# Learning What Ribosome-Binding Factor A Asks of a Small Helical Binder

How does a small protein hold on to a surface that is greasy in one spot and charged in the next? That is the problem posed by ribosome-binding factor A from a Chloroflexota bacterium, a member of a family that helps mature the small ribosomal subunit. The site mixes helices, strands and loops. It offers an exposed tryptophan and some aliphatic patches, but also acidic and basic side chains that call for partners of opposite charge. A binder must bury grease without stranding charge.

The binder here is a 63-residue minibinder that meets the target through two helices. Substitutions are tried on the parent, meaning the best design so far, and a variant becomes the new parent only if it is predicted to bind better. The structures are models, and whether each change helps, harms or leaves binding alone is likewise a computed judgment, not a laboratory measurement.

Target sequence: MAHRKERADSFIQQELTIILRDKVRDPRVAALTITEVSLTQDRRLARVYVASFADQDTIKEGLAALESAKGVLRRELARVLHWPWTPELIFRLDRSWQQGERIDQLLDEVRREREAQEETVDRDSAADSDGNPAP

Starting binder sequence: NEKKKRKLLKKLFKAFKMIKKYLKQAYKYAKKRGDKEGMKIVKKAKKAALQVFKELQDEILDQ

## R6E + Q51V + K54I

On the binder's helix 1, R6 lies against the target's Q14 and I18 and forms a salt bridge with E15. On helix 2, Q51 touches F53, while K54 only grazes A30 and T33. Is the R6E + Q51V + K54I variant a weaker or stronger partner for the target?

Weaker, by a large predicted margin, so the parent stays. V51 still meets F53, and I54 gains T33 and F53, but E6 keeps only Q14 and now sits near E15. Repulsion between those two acids is a likely contributor, though the three substitutions can't be separated.

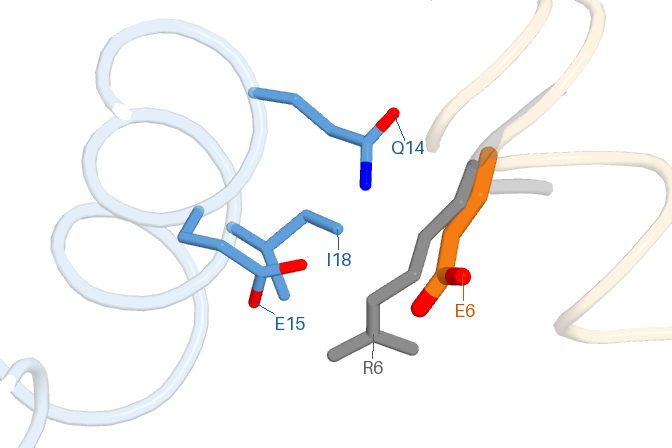
Close-up of R6E with target residues Q14, E15 and I18; the old side chain is gray, the new one orange and the target blue. Throughout, dashed lines are the polar contacts of just the one model drawn; the text counts only contacts that most of the models share.

## F16L + K46R + L50F

F16, on helix 1, rests against the target's T35 and W97. On helix 2, K46 also touches W97 and hydrogen-bonds to the backbone of S96, and L50 covers A51, S52 and F53. Is F16L + K46R + L50F a neutral change as far as binding goes?

Yes, roughly neutral by prediction, and the parent is kept. L16 and R46 preserve their predecessors' contacts, and F50 adds T33 and W97. The likely reason is that each replacement keeps the character of the original, greasy for greasy and positive for positive.

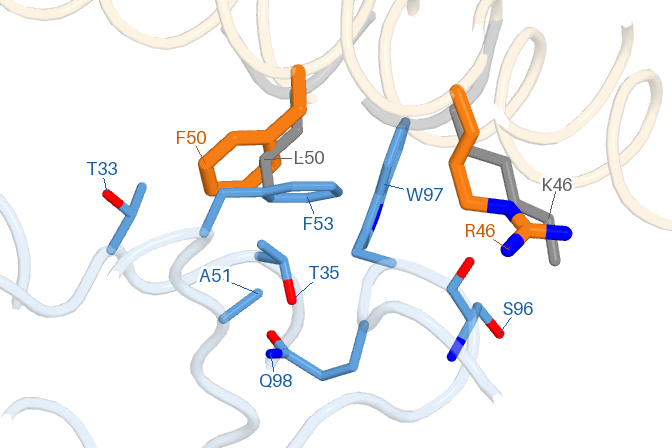
Close-up of K46R and L50F with target residues T33, T35, A51, F53, S96, W97 and Q98.

## Q51E

Q51, on helix 2, has one neighbor on the target, F53. Does Q51E, which adds a negative charge, render the binder less effective at binding the target?

No; it is predicted to be about equally effective, and the parent remains. E51 still lies against F53. Perhaps the charge matters little here because no charged target residue is in contact with it.

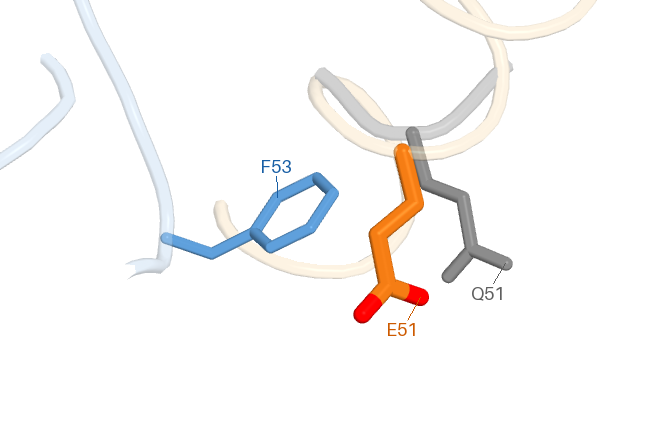
Close-up of Q51E with target residue F53.

## K43L + L50V + L61Y

All three positions are on helix 2. K43 has no steady contact with the target, L50 covers A51, S52 and F53, and L61 rests against I18 and R21. Briefly: K43L + L50V + L61Y and binding?

Impairs it, and heavily, according to the prediction; the parent stands. L43 finds Q99 and I103, and Y61 adds contact and a hydrogen bond with D22. V50, however, loses S52 and F53 while touching A51 and W97. The smaller side chain may cover less of the greasy patch, but the trial doesn't isolate it.

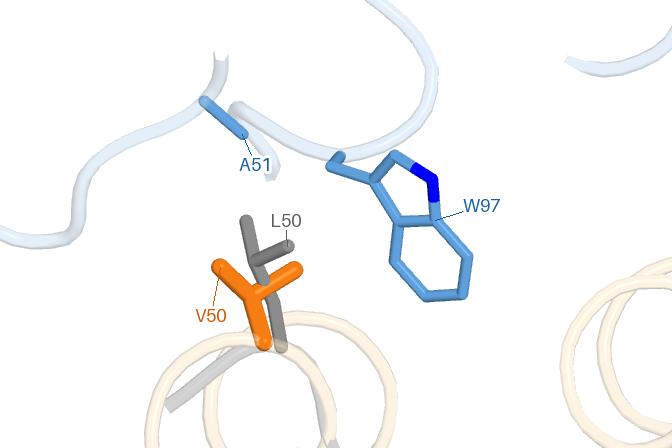
Close-up of L50V with target residues A51 and W97, the old binder laid onto the new pose.

## F13E + K20M + F53M

F13, on helix 1, touches the target's Q13, Q14 and T17. Further along, K20 bridges to both E36 and D94 and lies against S96 and W97. F53, on helix 2, meets T33. What is the impact of F13E + K20M + F53M on the binding strength of this binder?

Predicted binding strength decreases sharply, so the parent is unchanged. The model can't place this variant reliably, which leaves no new contacts to interpret. Losing the lysine's charge opposite two acids is one plausible cause among three.

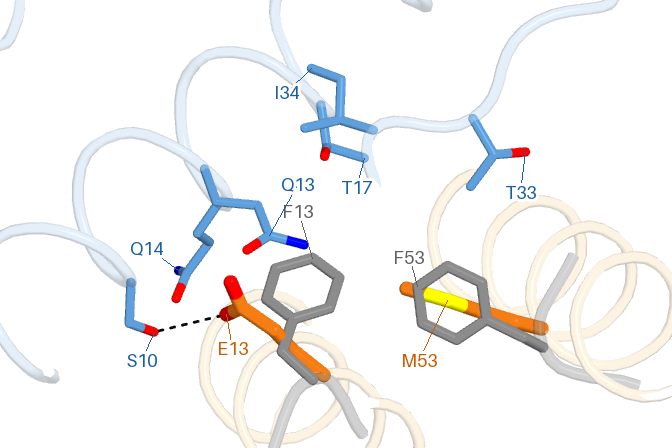
Close-up of F13E and F53M with target residues S10, Q13, Q14, T17, T33 and I34.

## K20V

Now K20 changes alone. It's the lysine paired with the target's E36 and D94, with S96 and W97 alongside. Might the K20V variant be expected to bind the target more poorly?

Yes, much poorer binding is expected, and the parent holds its place. V20 keeps W97 but loses both salt bridges. Elsewhere K43 gains D104, while L23 lets go of W97. The probable reason is that valine, having no charge, leaves the two acids without their partner.

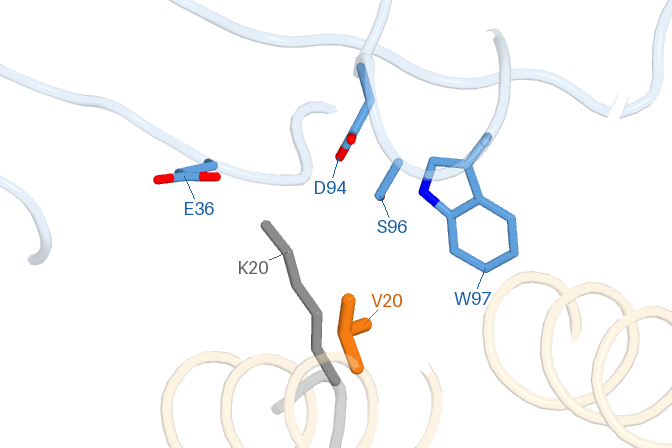
Close-up of K20V with target residues E36, D94, S96 and W97.

## R6H + K43Q + L50T

R6 again pairs with the target's E15 beside Q14 and I18, K43 has no steady partner, and L50 covers A51, S52 and F53. Is the R6H + K43Q + L50T variant a weaker or stronger partner for the target?

Weaker, and by a wide margin, the prediction says; the parent carries on. No trustworthy pose emerges, so the new contacts are unknown. Histidine is less dependably positive than arginine, and threonine is more polar than leucine; either could hurt, and nothing here tells them apart.

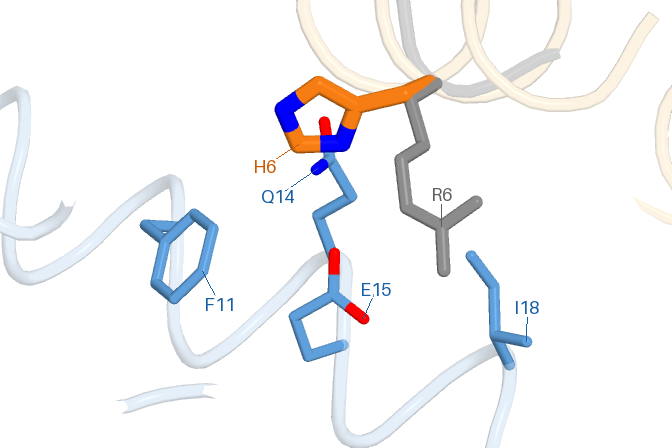
Close-up of R6H with target residues F11, Q14, E15 and I18, the variant laid onto the earlier design's pose.

## F13I

F13 lies against the target's Q13, Q14 and T17. Isoleucine is also greasy, but smaller and not aromatic. Is F13I a neutral change as far as binding goes?

No, it's beneficial by prediction, and this variant becomes the new parent. I13 keeps Q13 and Q14 but gives up T17, which L9 now reaches. K17 gains a hydrogen bond to S10, and L61 loses I18. A less bulky side chain may simply suit this spot better, though the modest reshuffling of contacts doesn't prove it.

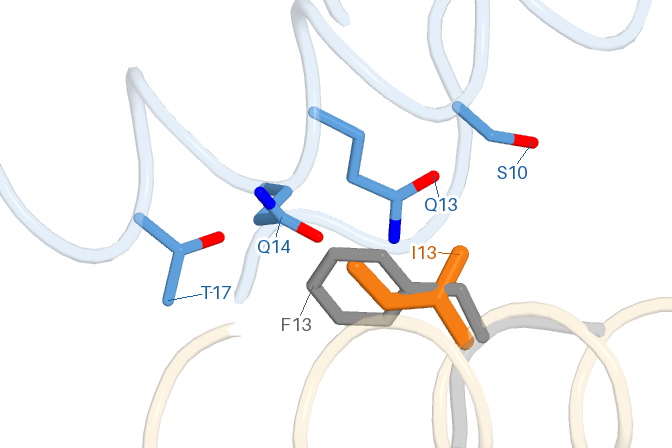
Close-up of F13I with target residues S10, Q13, Q14 and T17.

## D58T

In the new parent, which carries I13, D58 on helix 2 makes a salt bridge with the target's R21. Does D58T render the binder less effective at binding the target?

Yes, less effective, the prediction suggests, so the I13 parent is retained. T58 hardly meets R21 at all. The likely loss is electrostatic, since threonine has no negative charge to offer the arginine.

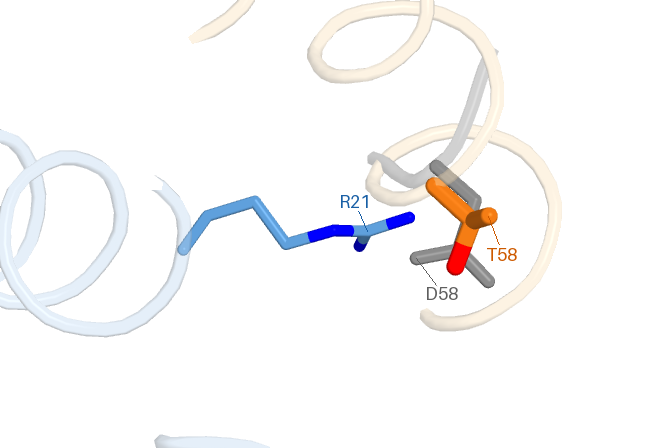
Close-up of D58T with target residue R21.

## K43Y

K43, on helix 2, still has no steady contact with the target. Tyrosine would give it a broad aromatic ring. Briefly: K43Y and binding?

No real effect is predicted, and the parent stays. Y43 does reach G100, E101 and D104, and the binder's Y27 gains I103. Extra contacts, then, need not mean a stronger predicted bond; the contacts alone don't show what offsets them.

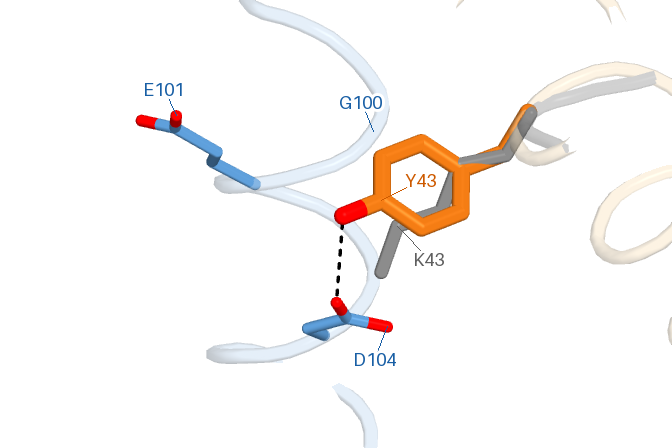
Close-up of K43Y with target residues G100, E101 and D104, the old binder laid onto the new pose.

## K40R + K43Y + K46Y

K40 and K43 both lack steady target contacts in the parent, while K46 touches W97 and hydrogen-bonds to the backbone of S96. What is the impact of K40R + K43Y + K46Y on the binding strength of this binder?

Predicted binding strength is essentially unaffected, and the parent is kept. R40 bridges to D104 and touches I103 and L107; Y43 meets W97, G100, E101 and D104; Y46 keeps W97. Against that, K20 loses its salt bridge with D94, F16 loses W97, and K17 loses its bond to S10. Gains and losses may roughly cancel.

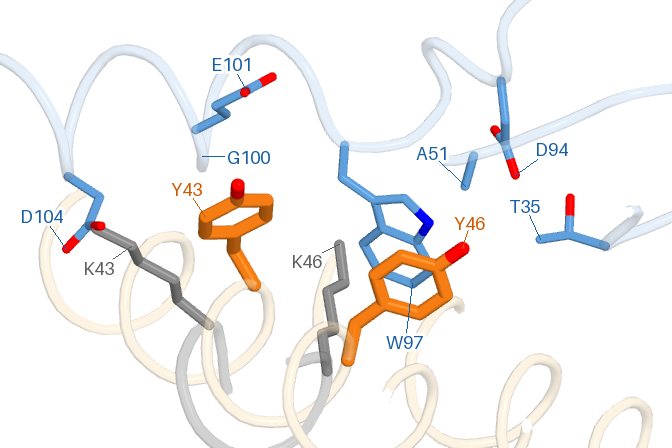
Close-up of K43Y and K46Y with target residues T35, A51, D94, W97, G100, E101 and D104.

## I13V

I13 lies against the target's Q13 and Q14. Valine is just one carbon smaller. Might the I13V variant be expected to bind the target more poorly?

Yes, far poorer binding is expected, and I13 stays in the parent. V13 retains Q13 but no longer touches Q14. Reduced reach is the likely reason, although one lost contact seems a thin explanation for so large a predicted drop.

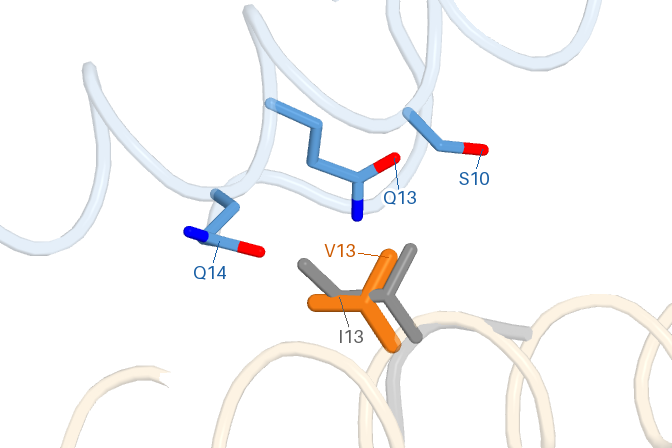
Close-up of I13V with target residues S10, Q13 and Q14.

## L9E + F16Y + Q51E

L9, on helix 1, covers the target's Q14, T17 and I18. F16 touches T35 and W97, and Q51 touches F53. Is the L9E + F16Y + Q51E variant a weaker or stronger partner for the target?

Much weaker, it is predicted, and the parent remains. The variant has no dependable pose. Q51E was neutral alone in the earlier parent, so suspicion falls on the other two. A charge in place of greasy L9 is a reasonable suspect, not a proven one.

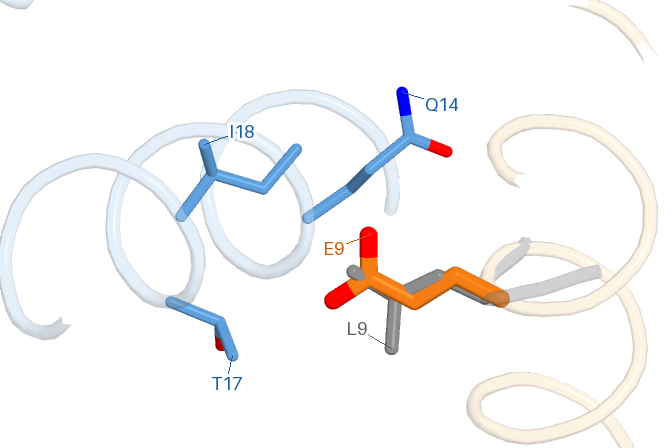
Close-up of L9E with target residues Q14, T17 and I18, the variant laid onto the earlier design's pose.

## K46S + K54H + L61D

K46 touches W97 and bonds to the backbone of S96, K54 only skims A30 and T33, and L61 rests against R21. Is K46S + K54H + L61D a neutral change as far as binding goes?

No, it's strongly detrimental in the prediction, so the parent stands. S46 keeps W97 but not the S96 bond, and H54 gains A31 and a hydrogen bond to T33. D61 lies near the target's D22, and the binder's D62 loses its salt bridge with R21. Repulsion between D61 and D22 may contribute, but the blame is shared among three changes.

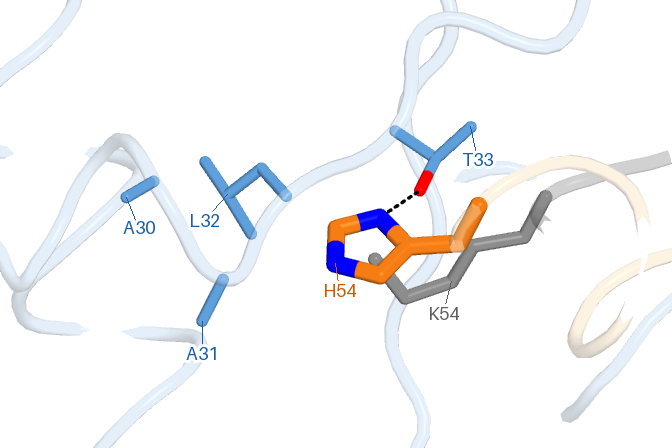
Close-up of K54H with target residues A30, A31, L32 and T33.

## L9V

L9 now changes alone, from its place against the target's Q14, T17 and I18. Does L9V render the binder less effective at binding the target?

Yes, less effective by prediction, and L9 is kept. V9 touches only Q14. Valine is greasy too, so size is the likelier issue: the shorter side chain covers less.

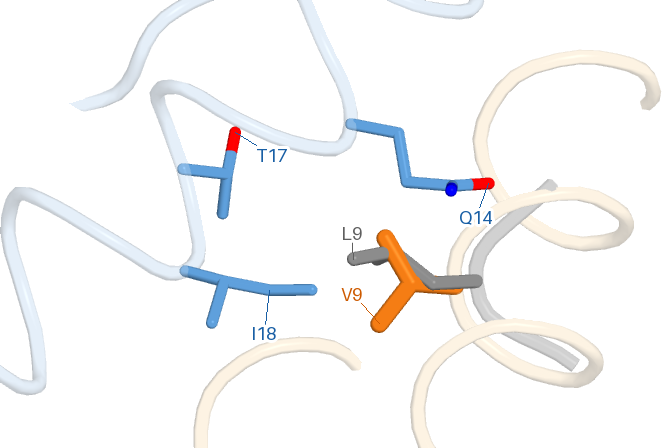
Close-up of L9V with target residues Q14, T17 and I18.

## F16I + K17Y + D62Y

F16 rests against T35 and W97, K17 hydrogen-bonds to S10, and D62 makes a salt bridge with R21. Briefly: F16I + K17Y + D62Y and binding?

Little or no predicted effect; the parent continues. I16 holds on to W97 only, Y17 just brushes E36, and Y62 lies against R21 without a salt bridge. I13 gains S10 and K20 gains S96, while K47 loses F53. One possible reason is that D58 still offers R21 a negative charge.

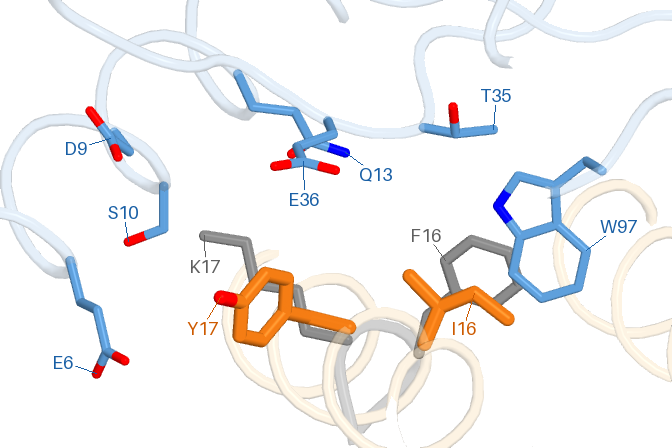
Close-up of F16I and K17Y with target residues E6, D9, S10, Q13, T35, E36 and W97.

## R6Y

R6 is tested by itself at last: a salt bridge with E15, plus contact with Q14 and I18. What is the impact of R6Y on the binding strength of this binder?

Predicted binding strength decreases, and by a lot, so R6 stays. Y6 touches only I18. Tyrosine is large enough to make contacts but lacks the positive charge that E15 probably favors.

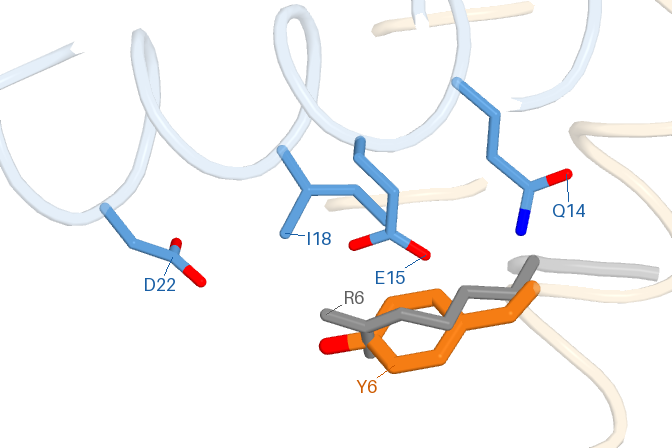
Close-up of R6Y with target residues Q14, E15, I18 and D22.

## K46H

K46 combines contact with W97 and a hydrogen bond to the backbone of S96. Might the K46H variant be expected to bind the target more poorly?

No; binding should be similar, and the parent is left as it was. H46 stays against W97 and hydrogen-bonds to it, while F16 loses W97 and K17 loses S10. Histidine's aromatic, polar ring plausibly makes up for the lost lysine.

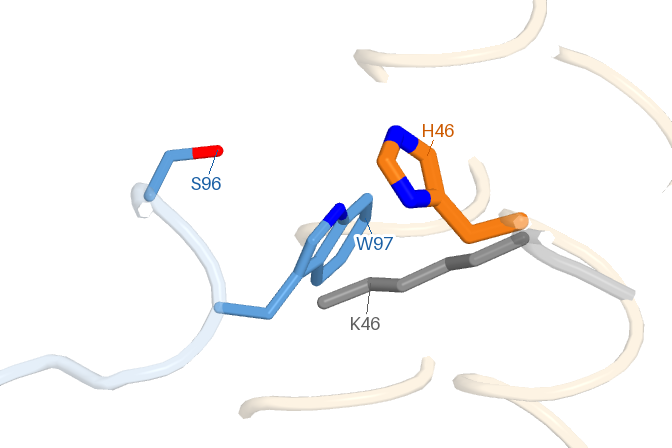
Close-up of K46H with target residues S96 and W97.

## A45G + K46Y + K47I

These are three neighbors on helix 2. A45 has no steady target contact, K46 touches W97 and bonds to the backbone of S96, and K47 lies against F53. Is the A45G + K46Y + K47I variant a weaker or stronger partner for the target?

Stronger, the prediction indicates, and it becomes the new parent. Y46 hydrogen-bonds to D94 and touches S96 and W97. I47 leaves F53 for I103, L106, L107 and V110, while K40 forms a salt bridge with E109. G45 still touches nothing steadily. Burying a greasy side chain among greasy neighbors is a likely benefit, but the trial doesn't isolate I47.

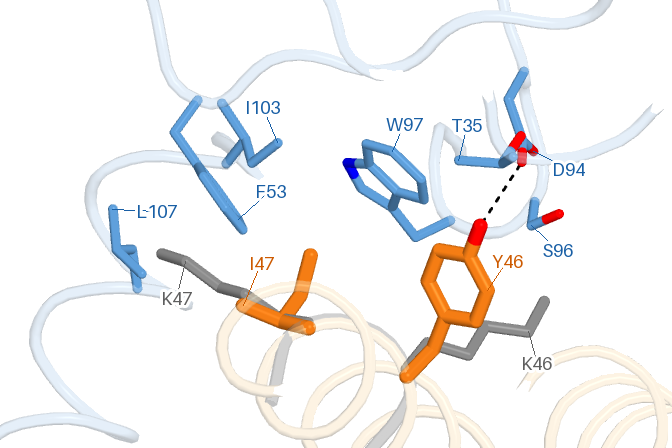
Close-up of K46Y and K47I with target residues T35, F53, D94, S96, W97, I103 and L107, the old binder laid onto the new pose.

## The design that results

The overall best is this last parent, which carries F13I + A45G + K46Y + K47I relative to the start. It is predicted to bind better than the starting design, with a confidently modeled interface.

Final binder sequence: NEKKKRKLLKKLIKAFKMIKKYLKQAYKYAKKRGDKEGMKIVKKGYIAALQVFKELQDEILDQ

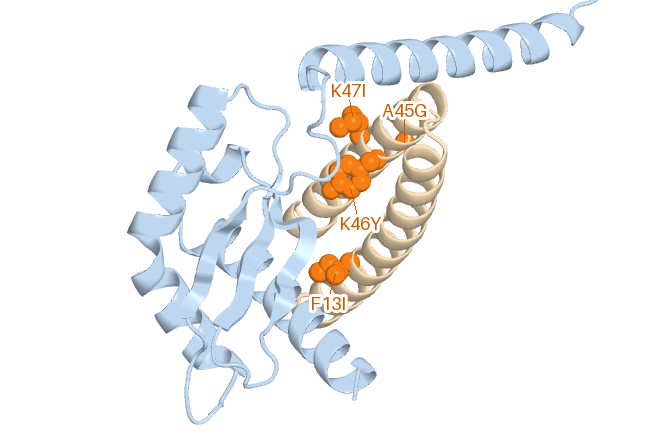
The whole final complex, with the target in pale blue, the binder in pale orange and the side chains that differ from the start as orange spheres.

## What this target wants from a binder

The predictions favor a binder that matches charge at the edges and fits grease carefully between them. On helix 1, position 6 favors arginine facing E15; tyrosine alone is predicted to be much worse, and glutamate and histidine appear only in failing combinations. Position 20 favors lysine near E36, since valine alone costs a great deal. Between them, position 9 favors leucine over valine, and position 13 favors isoleucine over both larger phenylalanine and smaller valine. Position 16 seems more forgiving, as leucine and isoleucine both occur in neutral combinations.

On helix 2, position 58 favors an acid facing R21. Position 46, beside W97, accepts histidine alone, and arginine or tyrosine in neutral combinations; tyrosine also belongs to the improved trio. Isoleucine at 47, facing I103, L106, L107 and V110, looks promising, though its share of that gain is unknown. Position 50 is probably best kept large and greasy: phenylalanine sits in a neutral combination, valine and threonine only in failing ones. Positions 43 and 51 tolerate tyrosine and glutamate respectively, without predicted gain.

What should a designer avoid? Above all, removing the charges at 6, 20 and 58, or trimming the greasy side chains at 9 and 13. Acids near the target's own acids, as at 6 and 61, also look risky, though those cases come from combined substitutions. And a longer list of contacts is no guarantee: K43Y gains several, yet its predicted binding hardly moves.